# Side-chain replacements in an antibody Fv modeled against Gp12

The starting design was a 231-residue antibody Fv that sat across a helix and neighboring strands of Gp12, from Pseudomonadota. All structures and binding effects were computed, and none was tested experimentally.

Target: MMKYRYTGPSSGVTLADGTEVLLWPDRVVELPEAHDYVKTLVALKHLHAEPEVVGVSTSRRKNTSDGKTEVSSGS

Starting design: VH: EVQLVQSGAEVKKPGSSVKVSCKASGGTFSTLTISWVRQAPGQGLEWMGAIILILDKINYAQKFQGRVTITADESTSTAYMELSSLRSEDTAVYYCARKEFPRLYFEYWGQGTLVTVSS VL: NFMLTQPHSVSESPGKTVTISCTRSSGNIGLGGVQWYQQRPGSAPTTVIYEFSKRASGVPDRFSGSIDSSSNSASLTISGLKTEDEADYYCQSEDFANRMAVFGGGTKLTVL

In silico complex, binder last:
Amino acid sequence: MMKYRYTGPSSGVTLADGTEVLLWPDRVVELPEAHDYVKTLVALKHLHAEPEVVGVSTSRRKNTSDGKTEVSSGS
Amino acid sequence: EVQLVQSGAEVKKPGSSVKVSCKASGGTFSTLTISWVRQAPGQGLEWMGAIILILDKINYAQKFQGRVTITADESTSTAYMELSSLRSEDTAVYYCARKEFPRLYFEYWGQGTLVTVSS
Amino acid sequence: NFMLTQPHSVSESPGKTVTISCTRSSGNIGLGGVQWYQQRPGSAPTTVIYEFSKRASGVPDRFSGSIDSSSNSASLTISGLKTEDEADYYCQSEDFANRMAVFGGGTKLTVL
């Protein structure tokens, strides 16, 4: 698992363990580097590896996000 | 300009096959997902399957597994859907629709191809 | 595997507001996005709403989309209803686990 910042259009991916990860612009997510979908998004420059920071591990919680409303507004 | 142009209407006999083409223009073909969606007369939209060109992956709806084949020719920017063992209930308008990977929605639809299956 | 359920038909008078519901049978309505397509008789579908609430280019702002987590549903709302809005409307979401598109059954809107 590696941290990435997503900069592409809104999307999602299902990991091998069945975990669904939402891909929203400017969100940090944890994704397996070897996954074909992830490699493709990196090649398209929609995923950017984030530097590791001390004490930060919260991006794994994206698939349990607290808001069903996170996707309801058109800005 | 972005377009999806499909092959013309077809009349087929039960037990035969049909192959519908969908030529994409505009944009980059290799980054598209091309889906096939059919609509029987007076009925709703029914997803049949898709080819995700950038991943080189093809997915079929379970109902059509074994009867539908989706292919693409990158040199002509054309996707194809072939449905075999045709029955009268396969009479429908067949649409192709495109998404730009990794978007979630069909941005453009082809004009539709009427396939009529009759004795 | 989930289904999207829409009312079969709705009707309303010009100038009024109509809401078309789209209820997801299992899993969270917030997953996979929610799109709305308009289809006039004899024509291909066209996108009116994508990603829950974003209007496609050229779509009037009287069209709006929303979701409601408590009922696990999405809604298309058309205010200031016009006769040209008479069409079939389909909701759609992505099933990421099965890598397929799921369409609702469609709603015929009649403008009387």
């Amino acid at each position: 698992m590696m941290k990435y910042r997503y900069t592409g259009p809104s999307s999602g991916v299902t990991l091998a363990d069945g975990t669904e990860v939402l891909l929203w612009p400017d969100r940090v997510v944890e994704l397996p580097e070897a996954h074909d979908y992830v490699k493709t998004l990196v090649a398209l420059k929609h995923l950017h590896a984030e530097p590791e920071v001390v004490g930060v591990s919260t991006s794994r919680r994206k698939n349990t996000s607290d808001g069903k409303t996170e996707v309801s507004s058109g800005s | 300009e972005v377009q999806l142009v499909q092959s013309g209407a077809e009349v087929k006999k039960p037990g035969s096959s049909v192959k519908v083409s969908c030529k994409a223009s505009g944009g980059t073909f290799s980054t598209l997902t091309i889906s096939w969606v059919r609509q029987a007369p007076g009925q709703g939209l029914e997803w049949m399957g898709a080819i995700i060109l950038i991943l080189d992956k093809i997915n079929y709806a379970q109902k059509f597994q074994g009867r539908v084949t989706i292919t693409a020719d990158e040199s002509t920017s054309t996707a194809y859907m072939e449905l075999s063992s045709l029955r009268s209930e396969d009479t429908a308008v067949y649409y192709c629709a495109r998404k730009e990977f990794p978007r979630l929605y069909f941005e453009y639809w082809g004009q539709g191809t009427l396939v009529t299956v009759s004795s | 595997n989930f289904m999207l359920t829409q009312p079969h038909s709705v009707s309303e008078s010009p100038g009024k507001t109509v809401t078309i519901s789209c209820t997801r049978s299992s899993g969270n309505i917030g997953l996979g996005g929610v799109q709305w397509y308009q289809q006039r008789p004899g024509s291909a579908p066209t996108t009116v709403i994508y990603e829950f609430s974003k209007r496609a280019s050229g779509v009037p702002d009287r069209f709006s989309g929303s979701i409601d987590s408590s009922s696990n549903s999405a809604s298309l709302t058309i205010s200031g209803l016009k006769t040209e809005d008479e069409a079939d409307y389909y909701c759609q979401s992505e099933d990421f686990a099965n890598r397929m598109a799921v369409f609702g059954g469609g709603t015929k809107l009649t403008v009387l």

With each chain numbered sequentially, heavy-chain I54, L55 and F101 covered the target's helical face of Y37, T40, L41 and L44. Heavy-chain P102, R103 and L104 lay along target P9 to S11. The light chain's contacts included target S10, G12, T14, L22 and W24.

## 1. Light-chain N28D/S53N

Light-chain N28D/S53N, in CDR-L1 and CDR-L2, ranked about level with the starting design, which remained the current lead. Neither position touched the target consistently, before or after replacement.

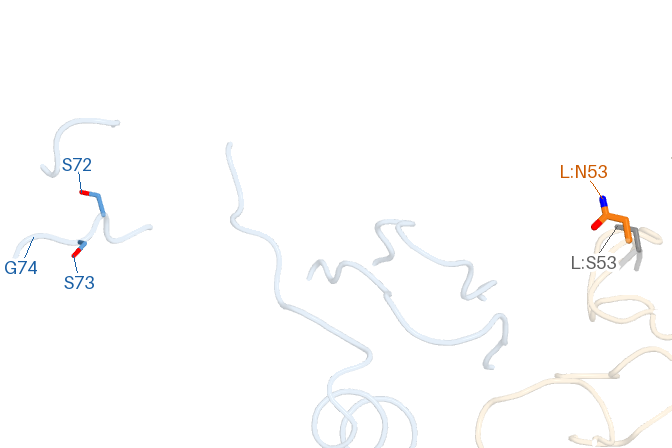
Light-chain S53N is shown with target S72, S73 and G74, with the old side chain gray, the new one orange and the target blue. Throughout, dashed lines are the polar contacts of just the one model drawn; the text counts only contacts that most of the models share.

## 2. Light-chain F96L/R99Y

Light-chain F96L/R99Y, in CDR-L3, was predicted to strengthen binding and became the current lead. Leucine kept the contact with target G12 and added a backbone hydrogen bond to T14. Tyrosine rested against target Y37, which arginine had only grazed, while heavy-chain L104 lost contact with target S10. The hydrogen bond or the aromatic packing could have helped, but their effects were not separated.

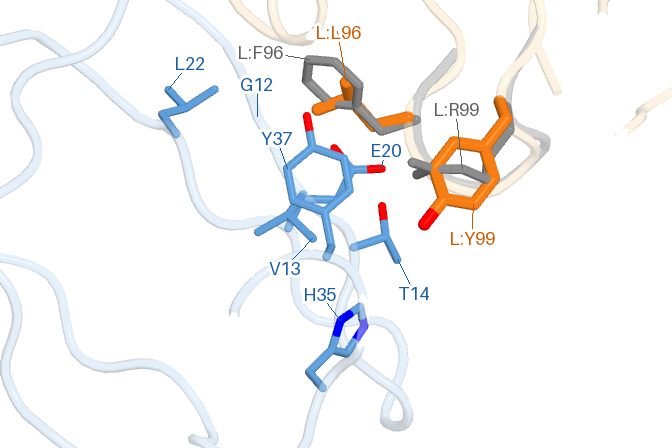
Light-chain F96L/R99Y is shown with target G12, T14 and Y37.

## 3. Heavy-chain P102N/L104T

Heavy-chain P102N/L104T, in CDR-H3, ranked far worse than the current lead. Proline had fitted against target P9, S11, L41 and H46, with a backbone hydrogen bond to S11, which leucine also touched. The variant could not be placed reliably, so lost loop rigidity and nonpolar packing were only possible explanations.

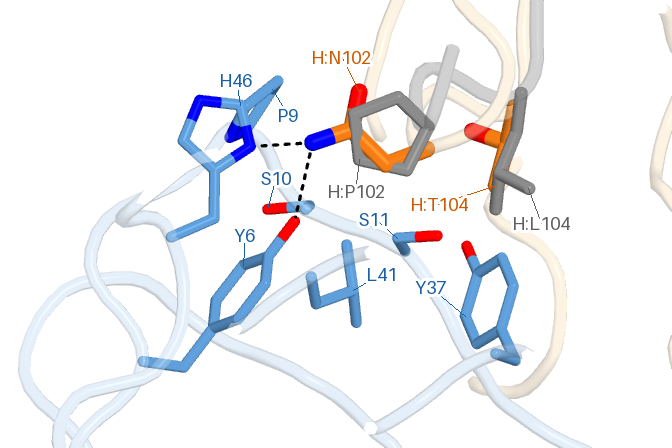
Heavy-chain P102N/L104T is shown with target P9, S11, L41 and H46.

## 4. Heavy-chain L55Y and light-chain G30T

Combining heavy-chain L55Y in CDR-H2 with light-chain G30T in CDR-L1 was expected to give a much weaker binder. Tyrosine met target Y37 and T40 as leucine had, and threonine, like glycine, hardly reached target L22. These unchanged contacts did not explain the decline.

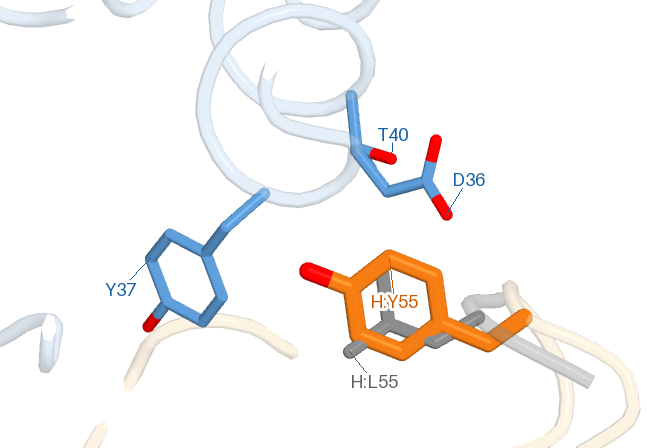
Heavy-chain L55Y is shown with target D36, Y37 and T40.

## 5. Light-chain L31E

Predicted binding changed little with light-chain L31E, in CDR-L1, and the replacement was not kept. Leucine had lain against target E20 and L22, whereas glutamate brought a negative charge close to E20. Solvent exposure may have softened the repulsion.

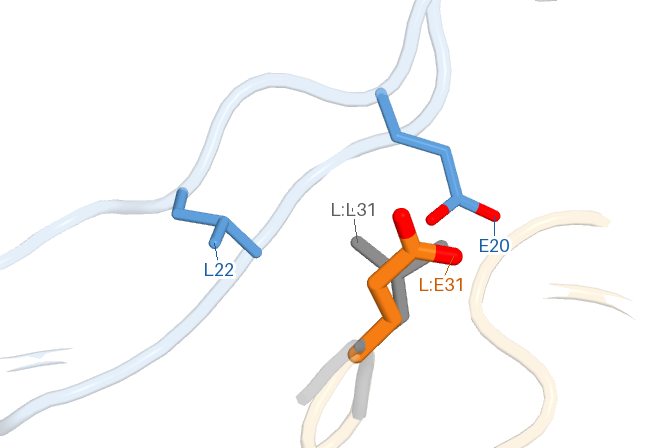
Light-chain L31E is shown with target E20 and L22, the old binder overlaid on the new pose.

## 6. Light-chain L96K

Light-chain L96K was predicted to weaken binding. Lysine retained contact with target G12, reached Y37, and formed hydrogen bonds to Y37 and the G12 backbone, but the backbone bond to target T14 disappeared. The new bonds may not have repaid that loss and the cost of partly burying a charge.

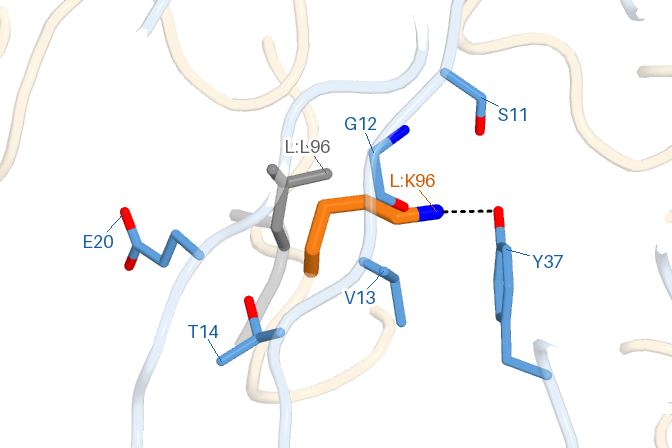
Light-chain L96K is shown with target G12, T14 and Y37.

## 7. Light-chain Y99L

Light-chain Y99L ranked about the same as the current lead, which kept its tyrosine. Leucine only brushed target Y37, suggesting that the aromatic packing there contributed little.

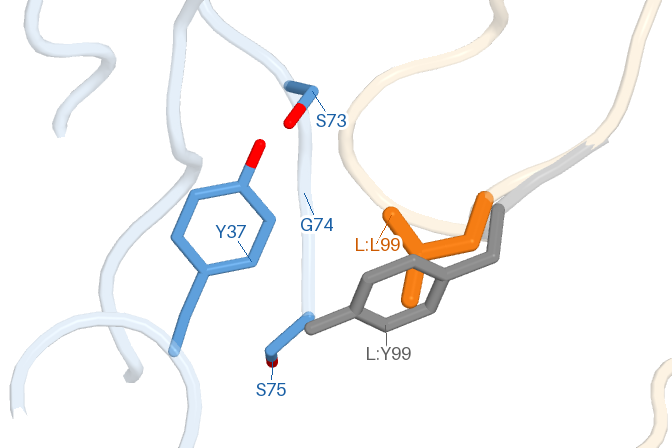
Light-chain Y99L is shown with target Y37, the old binder overlaid on the new pose.

## 8. Heavy-chain L104Y

The heavy-chain L104Y variant was expected to be a weaker binder. Where leucine had touched only target S11, tyrosine also reached S10 and formed hydrogen bonds to the S11 and G12 backbone. The added contacts did not account for the result, although fitting a larger ring may have carried a cost.

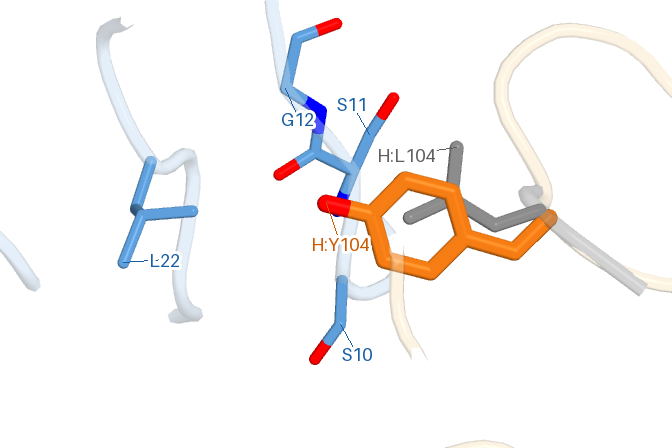
Heavy-chain L104Y is shown with target S10, S11 and G12.

## 9. Heavy-chain F101W and light-chain L96Y

Together, heavy-chain F101W and light-chain L96Y ranked far worse. The CDR-H3 phenylalanine had covered target Y37, T40, L41 and L44, and the leucine had engaged target G12 and T14. No dependable pose emerged. The larger rings may have crowded the interface, but neither could be blamed individually.

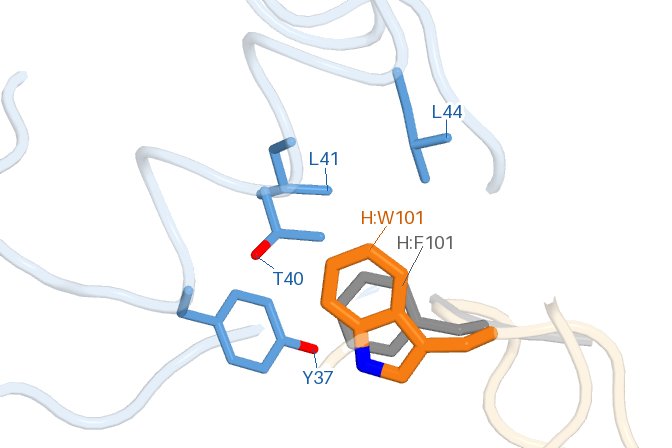
Heavy-chain F101W is shown with target Y37, T40, L41 and L44.

## 10. Heavy-chain L104T

On its own, heavy-chain L104T was predicted to weaken binding sharply. Leucine's packing against target S11 gave way to glancing contact with S10 and S11, perhaps because threonine was too short to fill the space. The decline in trial 3 therefore could not be assigned to heavy-chain P102N.

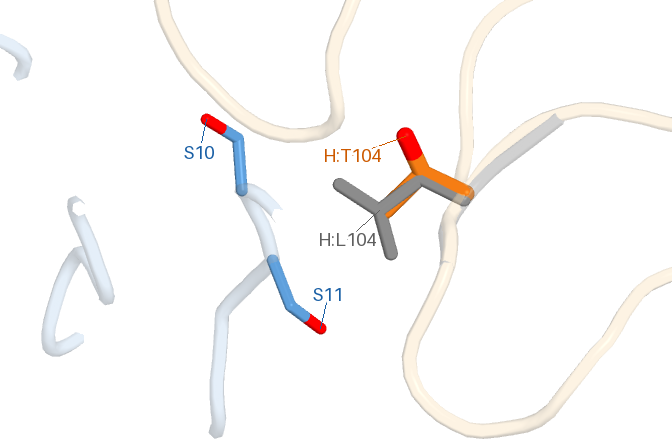
Heavy-chain L104T is shown with target S10 and S11, the old binder overlaid on the new pose.

## 11. Heavy-chain I54R/L55M

Heavy-chain I54R/L55M, in CDR-H2, was expected to yield a far weaker binder. Arginine kept isoleucine's contacts with target T40 and L44, while methionine kept target Y37 and T40 and added D36. A charge beside nonpolar L44, or the flexibility of both new side chains, may have suited the helix poorly.

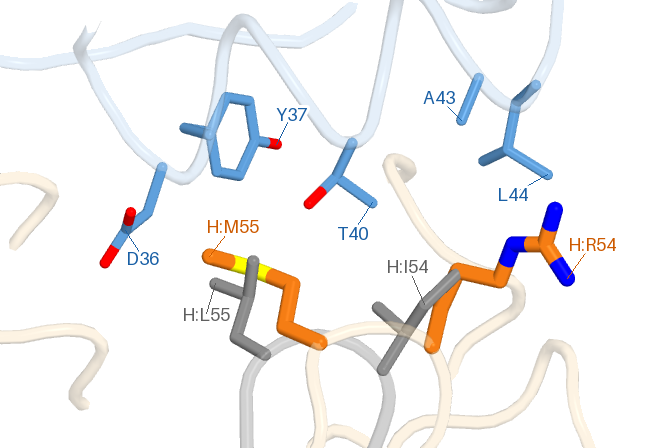
Heavy-chain I54R/L55M is shown with target D36, Y37, T40 and L44.

## 12. Heavy-chain L55H

Heavy-chain L55H ranked much worse than the current lead. Histidine still met target Y37 and T40 and gained a hydrogen bond to T40, but heavy-chain I54 lost contact with target L44. The polar ring may have disturbed the loop's hydrophobic fit against the helix.

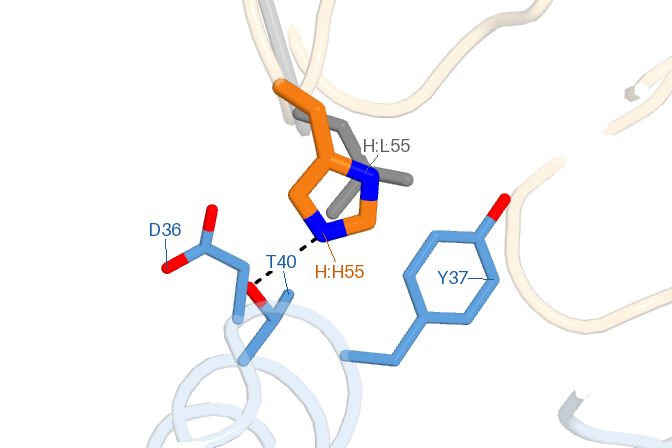
Heavy-chain L55H is shown with target D36, Y37 and T40.

## 13. Heavy-chain L104Q and light-chain A56P

Pairing heavy-chain L104Q with light-chain A56P was predicted to weaken binding. Glutamine preserved the contact with target S11, and the CDR-L2 position made no lasting contact as either alanine or proline. A preference for nonpolar leucine would fit every replacement at heavy-chain 104, although the proline may also have contributed.

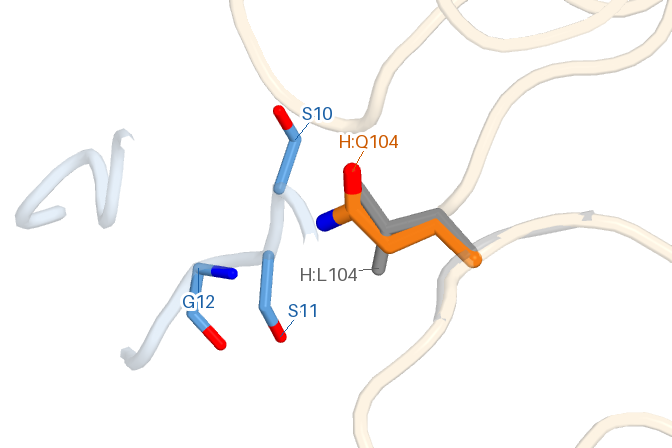
Heavy-chain L104Q is shown with target S10, S11 and G12.

## 14. Light-chain G30I/A97R

With light-chain G30I/A97R, the design was expected to be a stronger binder and became the current lead. Isoleucine settled against target L22, which glycine had scarcely reached. Arginine stayed against target T14 but lacked alanine's backbone hydrogen bond. Added hydrophobic packing was a plausible cause, though the paired replacements and a shift in pose prevented firm attribution.

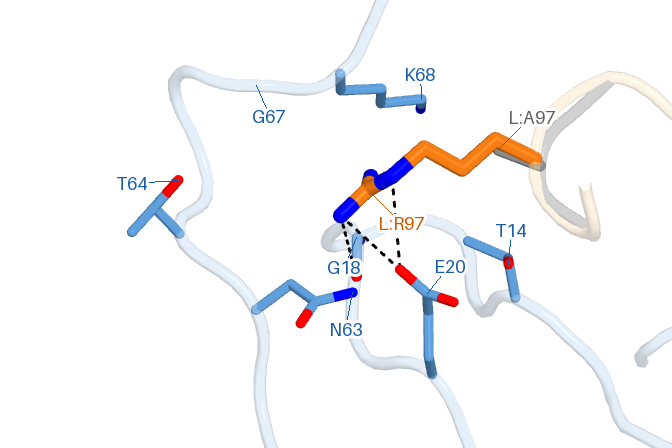
Light-chain A97R is shown with target T14, G18 and E20, the old binder overlaid on the new pose.

## 15. Light-chain L96N

Light-chain L96N left predicted binding about the same and was not carried forward. Asparagine retained leucine's contact with target G12 and added V13. Its similar size and lack of charge may explain why it was tolerated.

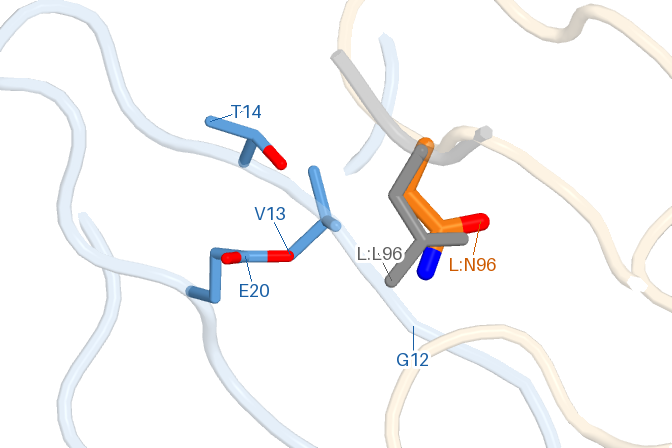
Light-chain L96N is shown with target G12, V13 and T14.

## 16. Light-chain M100Q

Light-chain M100Q, in CDR-L3, ranked better and was kept. Neither side chain made steady contact with the target, but neighboring light-chain Y99 gained a hydrogen bond to the target G12 backbone. The effect may have been indirect, through the shape of the loop.

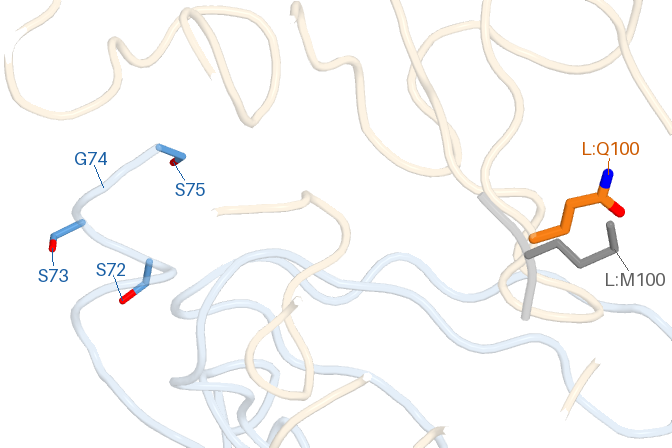
Light-chain M100Q is shown with target S72, S73, G74 and S75.

## Final design and interface preferences

The best design carried light-chain G30I/F96L/A97R/R99Y/M100Q and ranked far better than the start.

Final design: VH: EVQLVQSGAEVKKPGSSVKVSCKASGGTFSTLTISWVRQAPGQGLEWMGAIILILDKINYAQKFQGRVTITADESTSTAYMELSSLRSEDTAVYYCARKEFPRLYFEYWGQGTLVTVSS VL: NFMLTQPHSVSESPGKTVTISCTRSSGNIILGGVQWYQQRPGSAPTTVIYEFSKRASGVPDRFSGSIDSSSNSASLTISGLKTEDEADYYCQSEDLRNYQAVFGGGTKLTVL

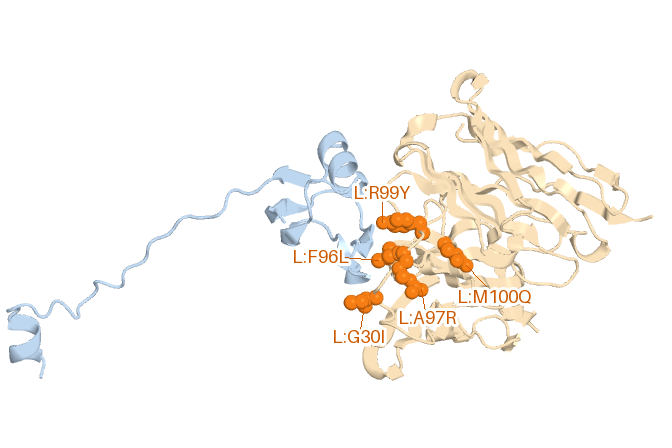
The final complex is shown with the target pale blue, the binder pale orange and side chains that differ from the start as orange spheres.

The predictions favored hydrophobic side chains on the target helix, supplied by heavy-chain I54, L55 and F101, with heavy-chain P102 and L104 against target S11. Evidence was most direct for the two leucines, since the other three positions changed only in pairs.

Along the target strands, the favored light chain placed nonpolar I30 against target L22, a medium-sized, uncharged residue at 96 against target G12, and R97 against target T14. Light-chain Q100 was preferred to methionine despite lacking steady contact, while light-chain 31 and 99 each tolerated a quite different side chain.

The predictions argued against polar or bulkier aromatic replacements at heavy-chain 55 and 104, and against lysine at light-chain 96. At all three positions, a variant gained hydrogen bonds yet ranked worse, suggesting that shape and nonpolar fit mattered more there.